Biochemist: The target is a DNA-binding MarR-family transcriptional regulator from the Terrabacteria group, possibly one domain of the full protein. Its sequence is: MNSFKDDIAYALIQLIKEHRRQADEALKQLGLHAAQEFVLFLLWEEDGLSQSQLAARLKLELPTITKSVQRMERIGLVRRHVDEKDTRISRVYLTEAGRELYEPAMQVWKNLDARICLNMTELEQALFRRLLQQGLANLS
Our binder is a nanobody, and both chains are numbered sequentially. The starting sequence is: QVQLQESGGGLVQAGGSLRLSCAASGSSYIPGLMGWYRQAPGKQREFVAISLRKGEIYAGSVKGRFTISRDNAKNTVYLQMNSLEPEDTAVYYCNVFVQKVFYWGQGTQVTVSA

Structure prediction before any mutation:
């Protein structure tokens, strides 16, 4: 009767895995590797974040963020600049190419969001979002 | 509806060169992104080079050997491929992003013999 596959946690894990897989495939076609679109999105909202601020906001280890930023810099999407007051702090800025890549990257996300919501009414979508937010708050 | 026409593929020996072209028709807008991608047998499609309005992005494996360029008056993107290696053998696809939509070409075969 009740398999662990009936648990909400199992369904959530399967959805997250498939979403990540499809996002990674689509974003590779923009020259982005896993999770680099989040660096792009955060810098679009607030340019000049430090690597430690990016790591904190993404809940990732600093070495992971450093590798992502280095790769993005190598292909010309961001530029790093040492902080004027503390040379241990490296701040990250979007280049013009990075700014231009924002809309295509966001469209990948919007397309996946729309596919997740196929055969859901607007009310179901709103409830789904609210329940996900509530679950996150309960575990935070 | 945007239509893409690729050309310029073929068979070439290692060390040789090819120039690919992709013409986009059916839209009066200049694409924000025009790019080249490739898929070798049994592998996933991978990015090769992307032309943005003000910049270019290259995959590490082709940087220094391939050059992307575009002619906005003709809505055409080019890929000049120099110093070709057998590992460059793949179907090469054109992709454009315009008005929030990604469009793909049918692909052109590039074969690099040893």
């Amino acid at each position: 009767m009740n398999s662990f596959k009936d648990d909400i946690a199992y369904a959530l894990i399967q959805l997250i895995k498939e979403h990540r897989r499809q996002a990674d495939e689509a974003l590779k076609q923009l020259g982005l590797h896993a999770a680099q679109e989040f660096v792009l999105f955060l810098l679009w909202e607030e340019d000049g974040l430090s690597q430690s601020q990016l790591a904190a906001r993404l809940k990732l280890e600093l070495p992971t963020i450093t590798k992502s930023v280095q790769r993005m810099e190598r292909i010309g999407l961001v530029r790093r600049h040492v902080d004027e007051k503390d040379t241990r702090i490296s701040r990250v800025y979007l280049t013009e190419a990075g700014r231009e890549l924002y809309e295509p990257a966001m469209q990948v996300w919007k397309n996946l969001d729309a596919r997740i919501c196929l055969n859901m009414t607007e009310l179901e979508q709103a409830l789904f979002r609210r329940l996900l937010q509530q679950g996150l708050a309960n575990l935070s | 509806q945007v239509q893409l026409q690729e050309s310029g593929g073929g068979l070439v020996q290692a060390g040789g060169s090819l120039r690919l072209s992709c013409a986009a028709s059916g839209s009066s807008y200049i694409p924000g992104l025009m790019g080249w991608y490739r898929q070798a047998p049994g592998k996933q499609r991978e990015f090769v080079a992307i032309s943005l309005r003000k910049g270019e992005i290259y995959a590490g494996s082709v940087k220094g050997r391939f050059t992307i360029s575009r002619d906005n008056a003709k809505n055409t993107v080019y890929l000049q491929m120099n110093s070709l290696e057998p590992e460059d053998t793949a179907v090469y696809y054109c992709n454009v992003f315009v008005q929030k939509v990604f469009y793909w070409g049918q692909g052109t075969q590039v074969t690099v013999s040893a």
What do we know about the site, and how?

Structural biologist: The structures are computed, and so is every effect on binding, which comes from a prediction model's assessment of the interface, not from measurement. The modelled site is mostly helical. On the target, Leu30, Ile75, Ala97, Leu101, Pro104 and Val108 offer nonpolar surface, while Glu96, Glu100 and Glu103 add negative charge. On the nanobody, Leu33 in CDR1 meets Pro104. In CDR2, Ile50 meets Leu30, Leu52 meets Ala97 and Glu100, and Ile57 reaches Ile75, Leu77 and Leu101. Phe97 and Phe102 in CDR3 lie along the stretch from Glu103 to Val108. Framework residues Tyr37, Phe47 and Trp104 sit around Gln29.

Biochemist: Take Leu33→Tyr/Arg53→Ala first, one substitution in CDR1 and one in CDR2. How does the design fare?

Structural biologist: Predicted affinity is much lower, so the starting design remains the baseline. There, Leu33 touches target Pro104 and the backbone of Arg53 hydrogen-bonds to Glu100. The model gives no reliable placement for the new pair, so the contacts cannot explain the drop or divide it between the two.

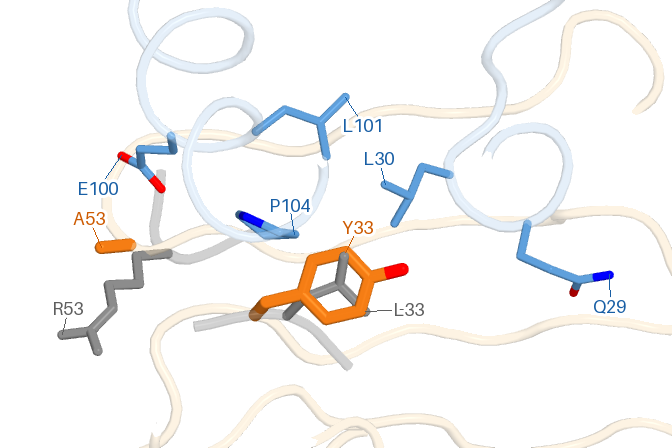
Close-up of Leu33→Tyr/Arg53→Ala near target residues Gln29, Leu30, Glu100, Leu101 and Pro104, with old side chains gray, new ones orange and the target blue. In every panel, a dashed line is a polar contact in that particular model; some don't hold up in repeat predictions, and the text doesn't count them.

Biochemist: Next is Lys54→Arg in CDR2. Does it matter which basic residue sits there?

Structural biologist: Hardly: predicted binding is about unchanged, and the baseline stays. Lys54 lies against Glu96, and its backbone hydrogen-bonds to Glu100. Arg54 keeps that bond and forms a salt bridge with Glu96. Elsewhere, binder Lys100 comes near target Lys110, a like-charge pairing that may offset the gain.

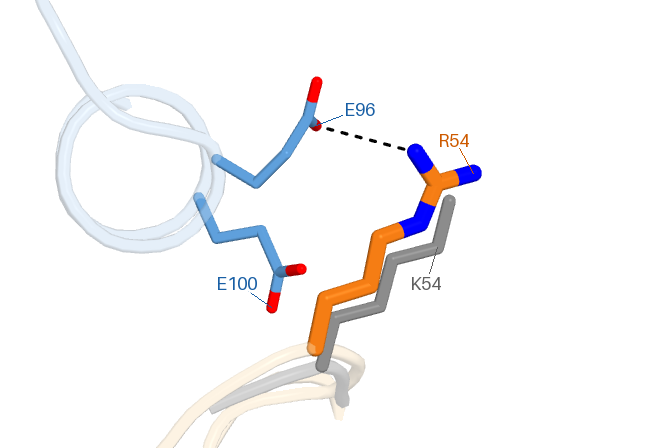
Close-up of Lys54→Arg beside target residues Glu96 and Glu100.

Biochemist: What about Gly32→Ser/Lys54→Ser, which puts a small hydroxyl residue in CDR1 and another in CDR2?

Structural biologist: This design comes out ahead in the prediction and becomes the new baseline. Ser54 stays against Glu96 and keeps its backbone hydrogen bond to Glu100. Its side chain adds hydrogen bonds to Glu100 and to the backbone of Ala97, which a short hydroxyl plausibly allows. Ser32 only grazes Glu100, where Gly32 had no steady contact. Leu33 loses Pro104, while Leu52 gains Leu101. The contacts point to Ser54, but the two substitutions were not separated.

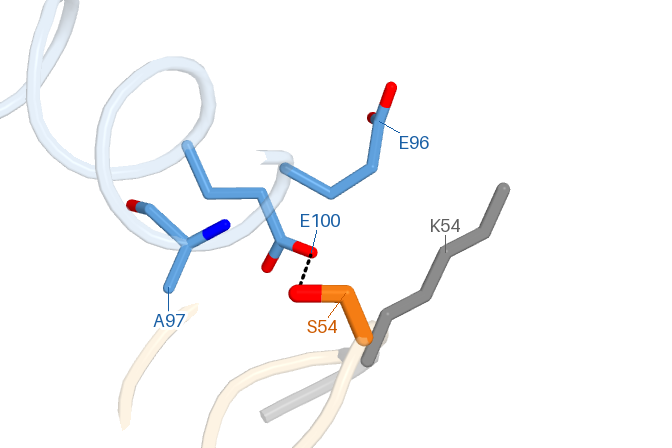
Close-up of Lys54→Ser beside target residues Glu96, Ala97 and Glu100.

Biochemist: In CDR3, how does Phe97→Leu do on that new baseline?

Structural biologist: It is predicted to impair binding, and the baseline stands. Phe97 covers Glu103, Pro104 and Gln107, whereas Leu97 keeps only Pro104. Phe102 also shifts, losing Pro104 and Val108 but reaching Leu30. New contacts from Phe47 to Ile75 and from Asn95 to Gln29 do not make up the difference. The likely reason is that leucine is smaller and lacks the flat aromatic ring.

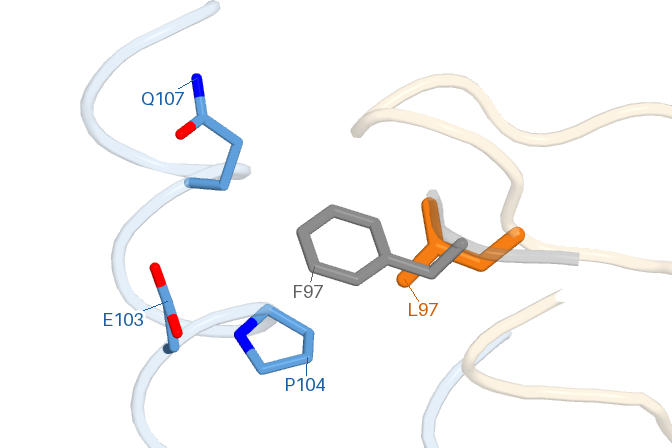
Close-up of Phe97→Leu beside target residues Glu103, Pro104 and Gln107.

Biochemist: Now Ser54→Lys/Phe102→Glu, which restores the original lysine in CDR2 and puts an acid in CDR3.

Structural biologist: Predicted binding is strongly reduced, so neither substitution is kept. The baseline has the Ser54 hydrogen bonds, and Phe102 sits against Gln29, Pro104 and Val108. The new design has no dependable pose to compare. A charged glutamate is a poor replacement for an aromatic ring on nonpolar surface, which may explain much of the loss, though the pair was not split.

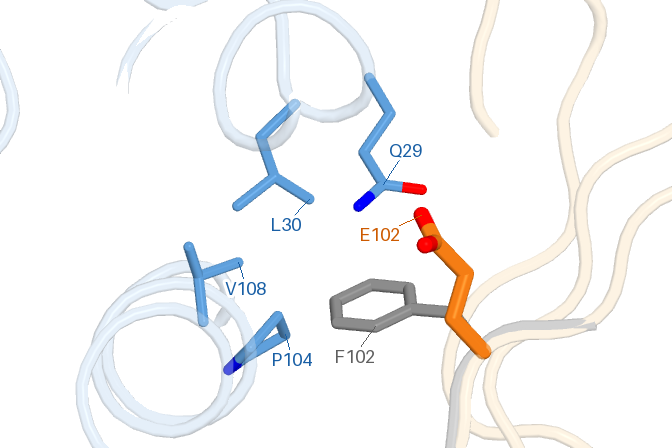
Close-up of Phe102→Glu, laid onto the earlier design's pose, near target residues Gln29, Leu30, Pro104 and Val108.

Biochemist: Ser32→Asn/Arg53→Lys changes CDR1 and CDR2 more gently. What is the effect?

Structural biologist: Predicted affinity is essentially the same, and the baseline is retained. Lys53 preserves the backbone hydrogen bond to Glu100 made by Arg53. Asn32 grazes Glu103 as well as Glu100, still a marginal contact. Little changes at the interface, in keeping with the flat result.

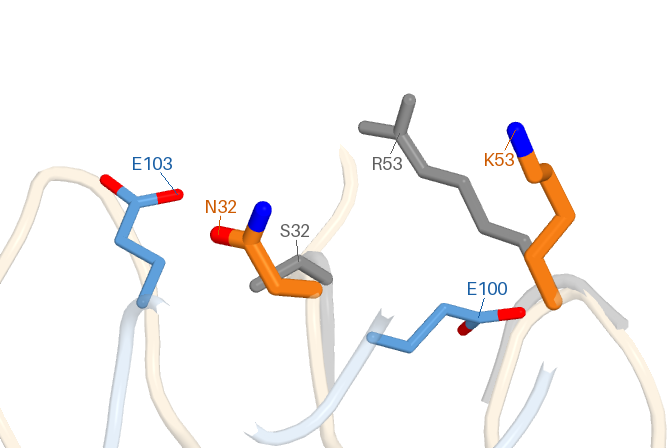
Close-up of Ser32→Asn/Arg53→Lys beside target residues Glu100 and Glu103.

Biochemist: And Arg53→Tyr/Phe97→Asn, in CDR2 and CDR3?

Structural biologist: It falls far behind in the prediction, leaving the baseline in place. At stake are the Arg53 backbone bond to Glu100 and the Phe97 contacts with Glu103, Pro104 and Gln107. No trustworthy pose emerges for the replacements. Small, polar asparagine cannot supply the nonpolar surface of phenylalanine, a plausible factor, but Tyr53 may contribute too.

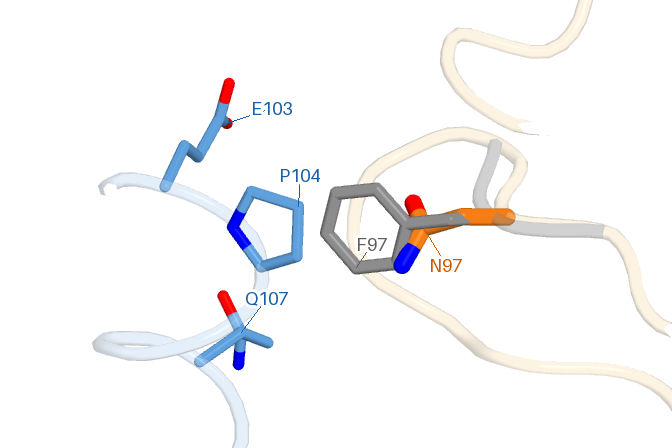
Close-up of Phe97→Asn, laid onto the earlier design's pose, near target residues Glu103, Pro104 and Gln107.

Biochemist: Gly55→Ser is a single substitution in CDR2, right after Ser54. Does it help or hurt?

Structural biologist: It is predicted to improve binding and is carried forward as the baseline. Gly55 has no steady target contact. Ser55 touches Ala97 and hydrogen-bonds to Glu100 through both its backbone and its side chain. Leu33 also regains Pro104. In exchange, Leu52 loses Leu101, Arg53 loses its backbone bond to Glu100, and Ser54 moves off Glu96. The added hydroxyl beside an acidic residue is the likely source of the gain.

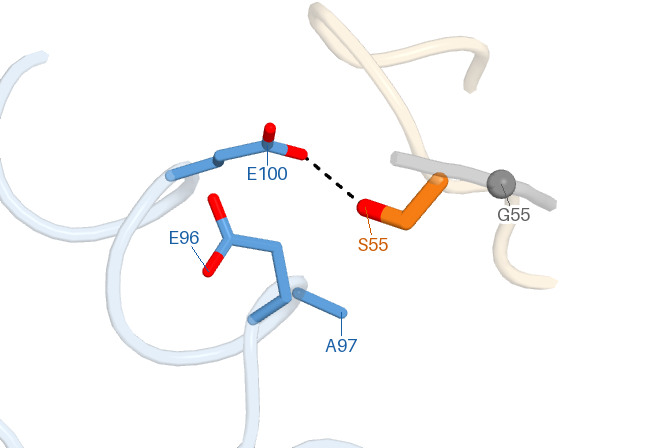
Close-up of Gly55→Ser beside target residues Glu96, Ala97 and Glu100.

Biochemist: What does Ser55→Gly/Phe97→Ile do? It undoes that step and alters CDR3 as well.

Structural biologist: Expected affinity drops sharply, and the baseline holds. The contacts in question are those of Ser55 with Ala97 and Glu100, and of Phe97 with Glu103, Pro104 and Gln107. The variant has no confident placement. Since restoring Gly55 alone would cost only a plain step, Ile97 probably adds to the loss; it too lacks an aromatic ring.

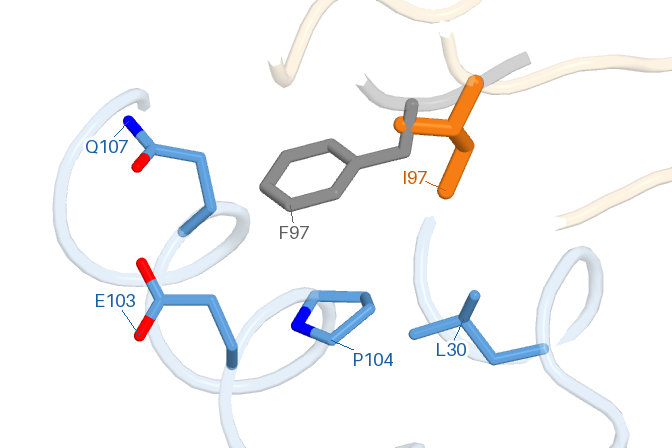
Close-up of Phe97→Ile near target residues Leu30, Glu103, Pro104 and Gln107.

Biochemist: Leu33→Tyr can now be judged by itself. What happens?

Structural biologist: Predicted binding is far weaker, so Leu33 stays. Yet Tyr33 keeps Pro104, adds Leu30 and hydrogen-bonds to the backbone of Gln29, while Ile57 gains Ile75. The listed contacts do not explain this result. Tyrosine's extra bulk may carry a cost they fail to show.

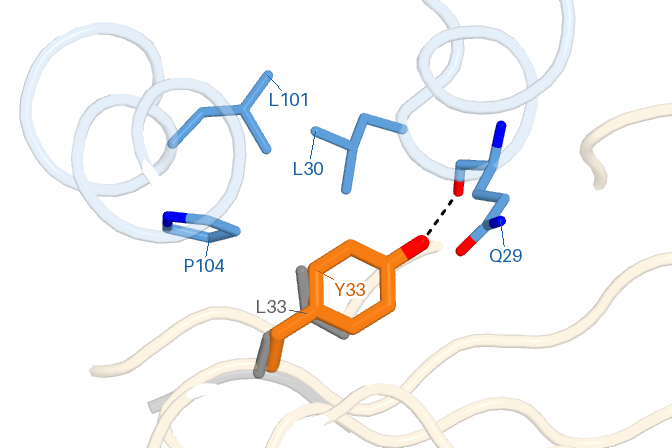
Close-up of Leu33→Tyr near target residues Gln29, Leu30, Leu101 and Pro104.

Biochemist: Consider Ser28→Thr/Ser55→Gly, in CDR1 and CDR2.

Structural biologist: This one comes out behind in the prediction, and the baseline is unchanged. Neither Ser28 nor Thr28 has a steady target contact. Gly55 gives up the contact with Ala97 and both hydrogen bonds to Glu100. Leu52, Arg53 and Ser54 recover their earlier contacts with Leu101, Glu100 and Glu96, but Leu33 loses Pro104. The missing Ser55 hydroxyl is the likeliest reason.

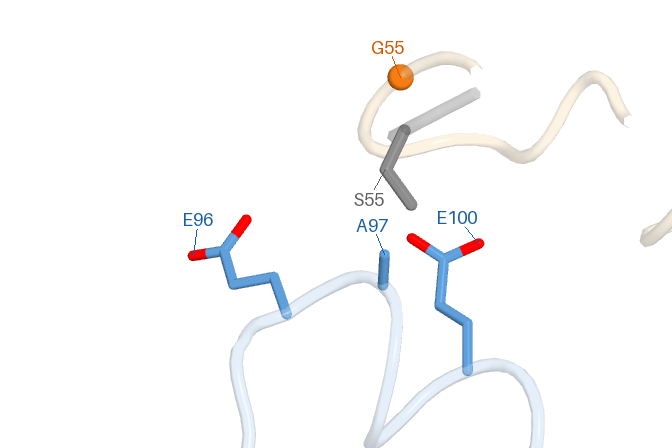
Close-up of Ser55→Gly beside target residues Glu96, Ala97 and Glu100.

Biochemist: Would a larger aromatic suit CDR3, as in Ser55→Gly/Phe102→Trp?

Structural biologist: The prediction puts it well below the baseline, which is kept. Phe102 contacts Pro104 and Val108; Trp102 holds Pro104 but trades Val108 for Leu30. Gly55 again loses its contacts, while Leu52, Arg53 and Ser54 regain theirs. The drop exceeds what restoring Gly55 would account for, so the bulkier tryptophan probably fits less well.

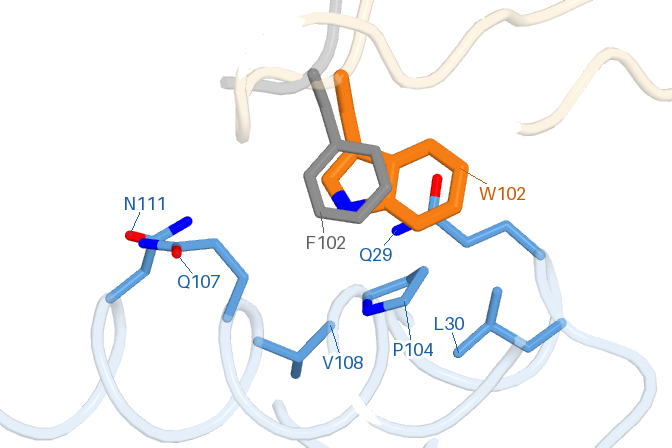
Close-up of Phe102→Trp near target residues Gln29, Leu30, Pro104, Gln107, Val108 and Asn111.

Biochemist: How about Leu33→Met/Ser55→Asp?

Structural biologist: It is expected to reduce affinity, and neither change is adopted. Met33 swaps Pro104 for Leu30. Asp55 still touches Ala97 but loses both hydrogen bonds to Glu100. Arg53 regains its backbone bond there, and Phe102 gains Gln107. A negative aspartate near Glu96 and Glu100 probably meets repulsion, though Met33 could share the blame.

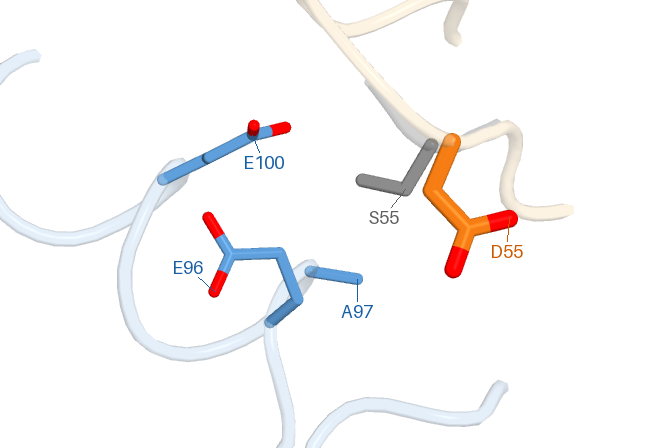
Close-up of Ser55→Asp beside target residues Glu96, Ala97 and Glu100.

Biochemist: Leu33→Ile keeps CDR1 nonpolar at nearly the same size. Is that tolerated?

Structural biologist: No, predicted affinity is much lower, and Leu33 remains. Ile33 still touches Pro104, but Phe97 loses Glu103 and Phe102 loses Pro104. Leu52 gains Leu101 and Asn95 a hydrogen bond to Gln29. Isoleucine's different branching may disturb the neighboring CDR3 contacts.

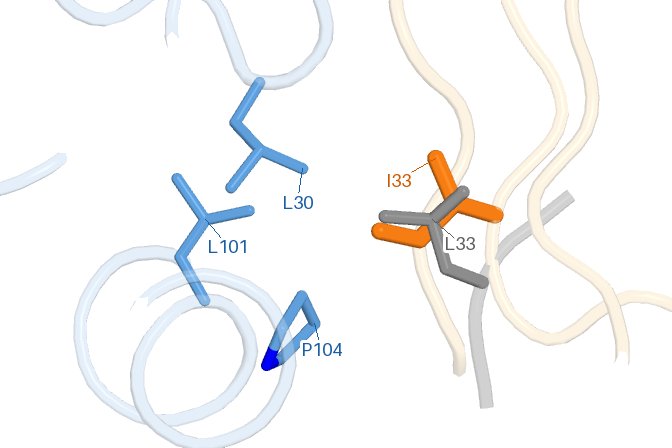
Close-up of Leu33→Ile near target residues Leu30, Leu101 and Pro104.

Biochemist: Then Leu52→Phe/Tyr58→Ala, both in CDR2?

Structural biologist: Predicted binding is reduced, so the baseline persists. Phe52 keeps Ala97 and Glu100 and adds Leu101. Residue 58 only brushes Ile75 before and after. Arg53 and Ile57 even gain contacts, with Glu100 and Ile75. The contacts therefore leave the decline unexplained, and the two changes cannot be told apart.

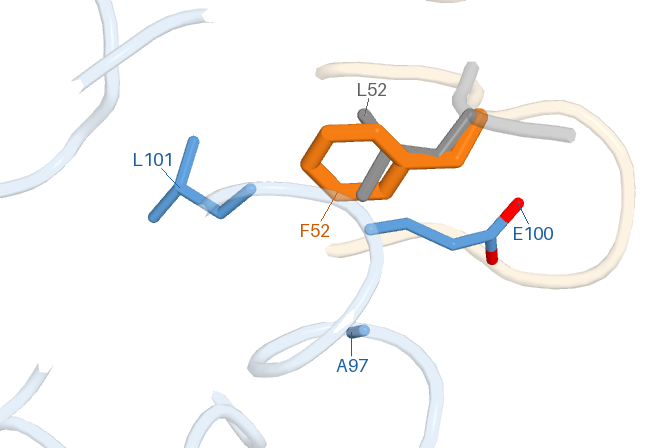
Close-up of Leu52→Phe beside target residues Ala97, Glu100 and Leu101.

Biochemist: And Arg53→Lys alone, on the current baseline?

Structural biologist: Predicted affinity stays about level, with no reason to replace the baseline. Both Arg53 and Lys53 make only a marginal contact with Glu100. They share a positive charge, which fits the lack of change.

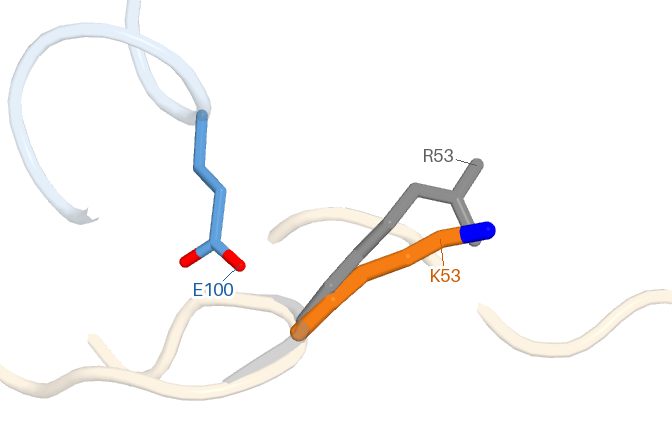
Close-up of Arg53→Lys beside target residue Glu100.

Biochemist: Which design is the overall best, then?

Structural biologist: The one carrying Gly32→Ser/Lys54→Ser/Gly55→Ser. Its predicted affinity is far higher than that of the starting design, although the modelled interface earns only moderate confidence and real binding is unknown. Its sequence is: QVQLQESGGGLVQAGGSLRLSCAASGSSYIPSLMGWYRQAPGKQREFVAISLRSSEIYAGSVKGRFTISRDNAKNTVYLQMNSLEPEDTAVYYCNVFVQKVFYWGQGTQVTVSA

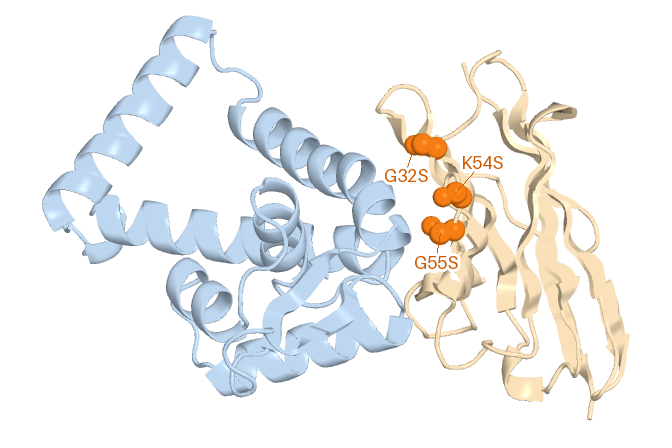
The whole final complex, with the target pale blue, the binder pale orange and the side chains that differ from the start shown as orange spheres.

Biochemist: What does this target want from a binder?

Structural biologist: The predictions favor small hydroxyl side chains in CDR2 facing Glu100. Ser55 is supported on its own; Ser54 arrived together with Ser32, so its share is less certain. Aspartate at 55 is best avoided beside those glutamates, although it was tried only alongside Met33.

Position 33 calls for leucine near Pro104. Tyrosine and isoleucine each lower predicted affinity greatly by themselves, and methionine appears only in a weaker pair.

CDR3 needs phenylalanine at 97 and 102, covering Pro104 and its neighbors. Leucine at 97 is worse by itself. Isoleucine and asparagine at 97, and tryptophan and glutamate at 102, all occur in much weaker pairs, so the evidence against them is less direct.

Position 53 accepts either arginine or lysine, while alanine and tyrosine there remain unresolved. Leu52 is the safer choice over phenylalanine, again with doubt because Tyr58 changed too. Tyr37, Phe47, Ile50, Ile57 and Trp104 complete the modelled contact surface, but no substitution tests them.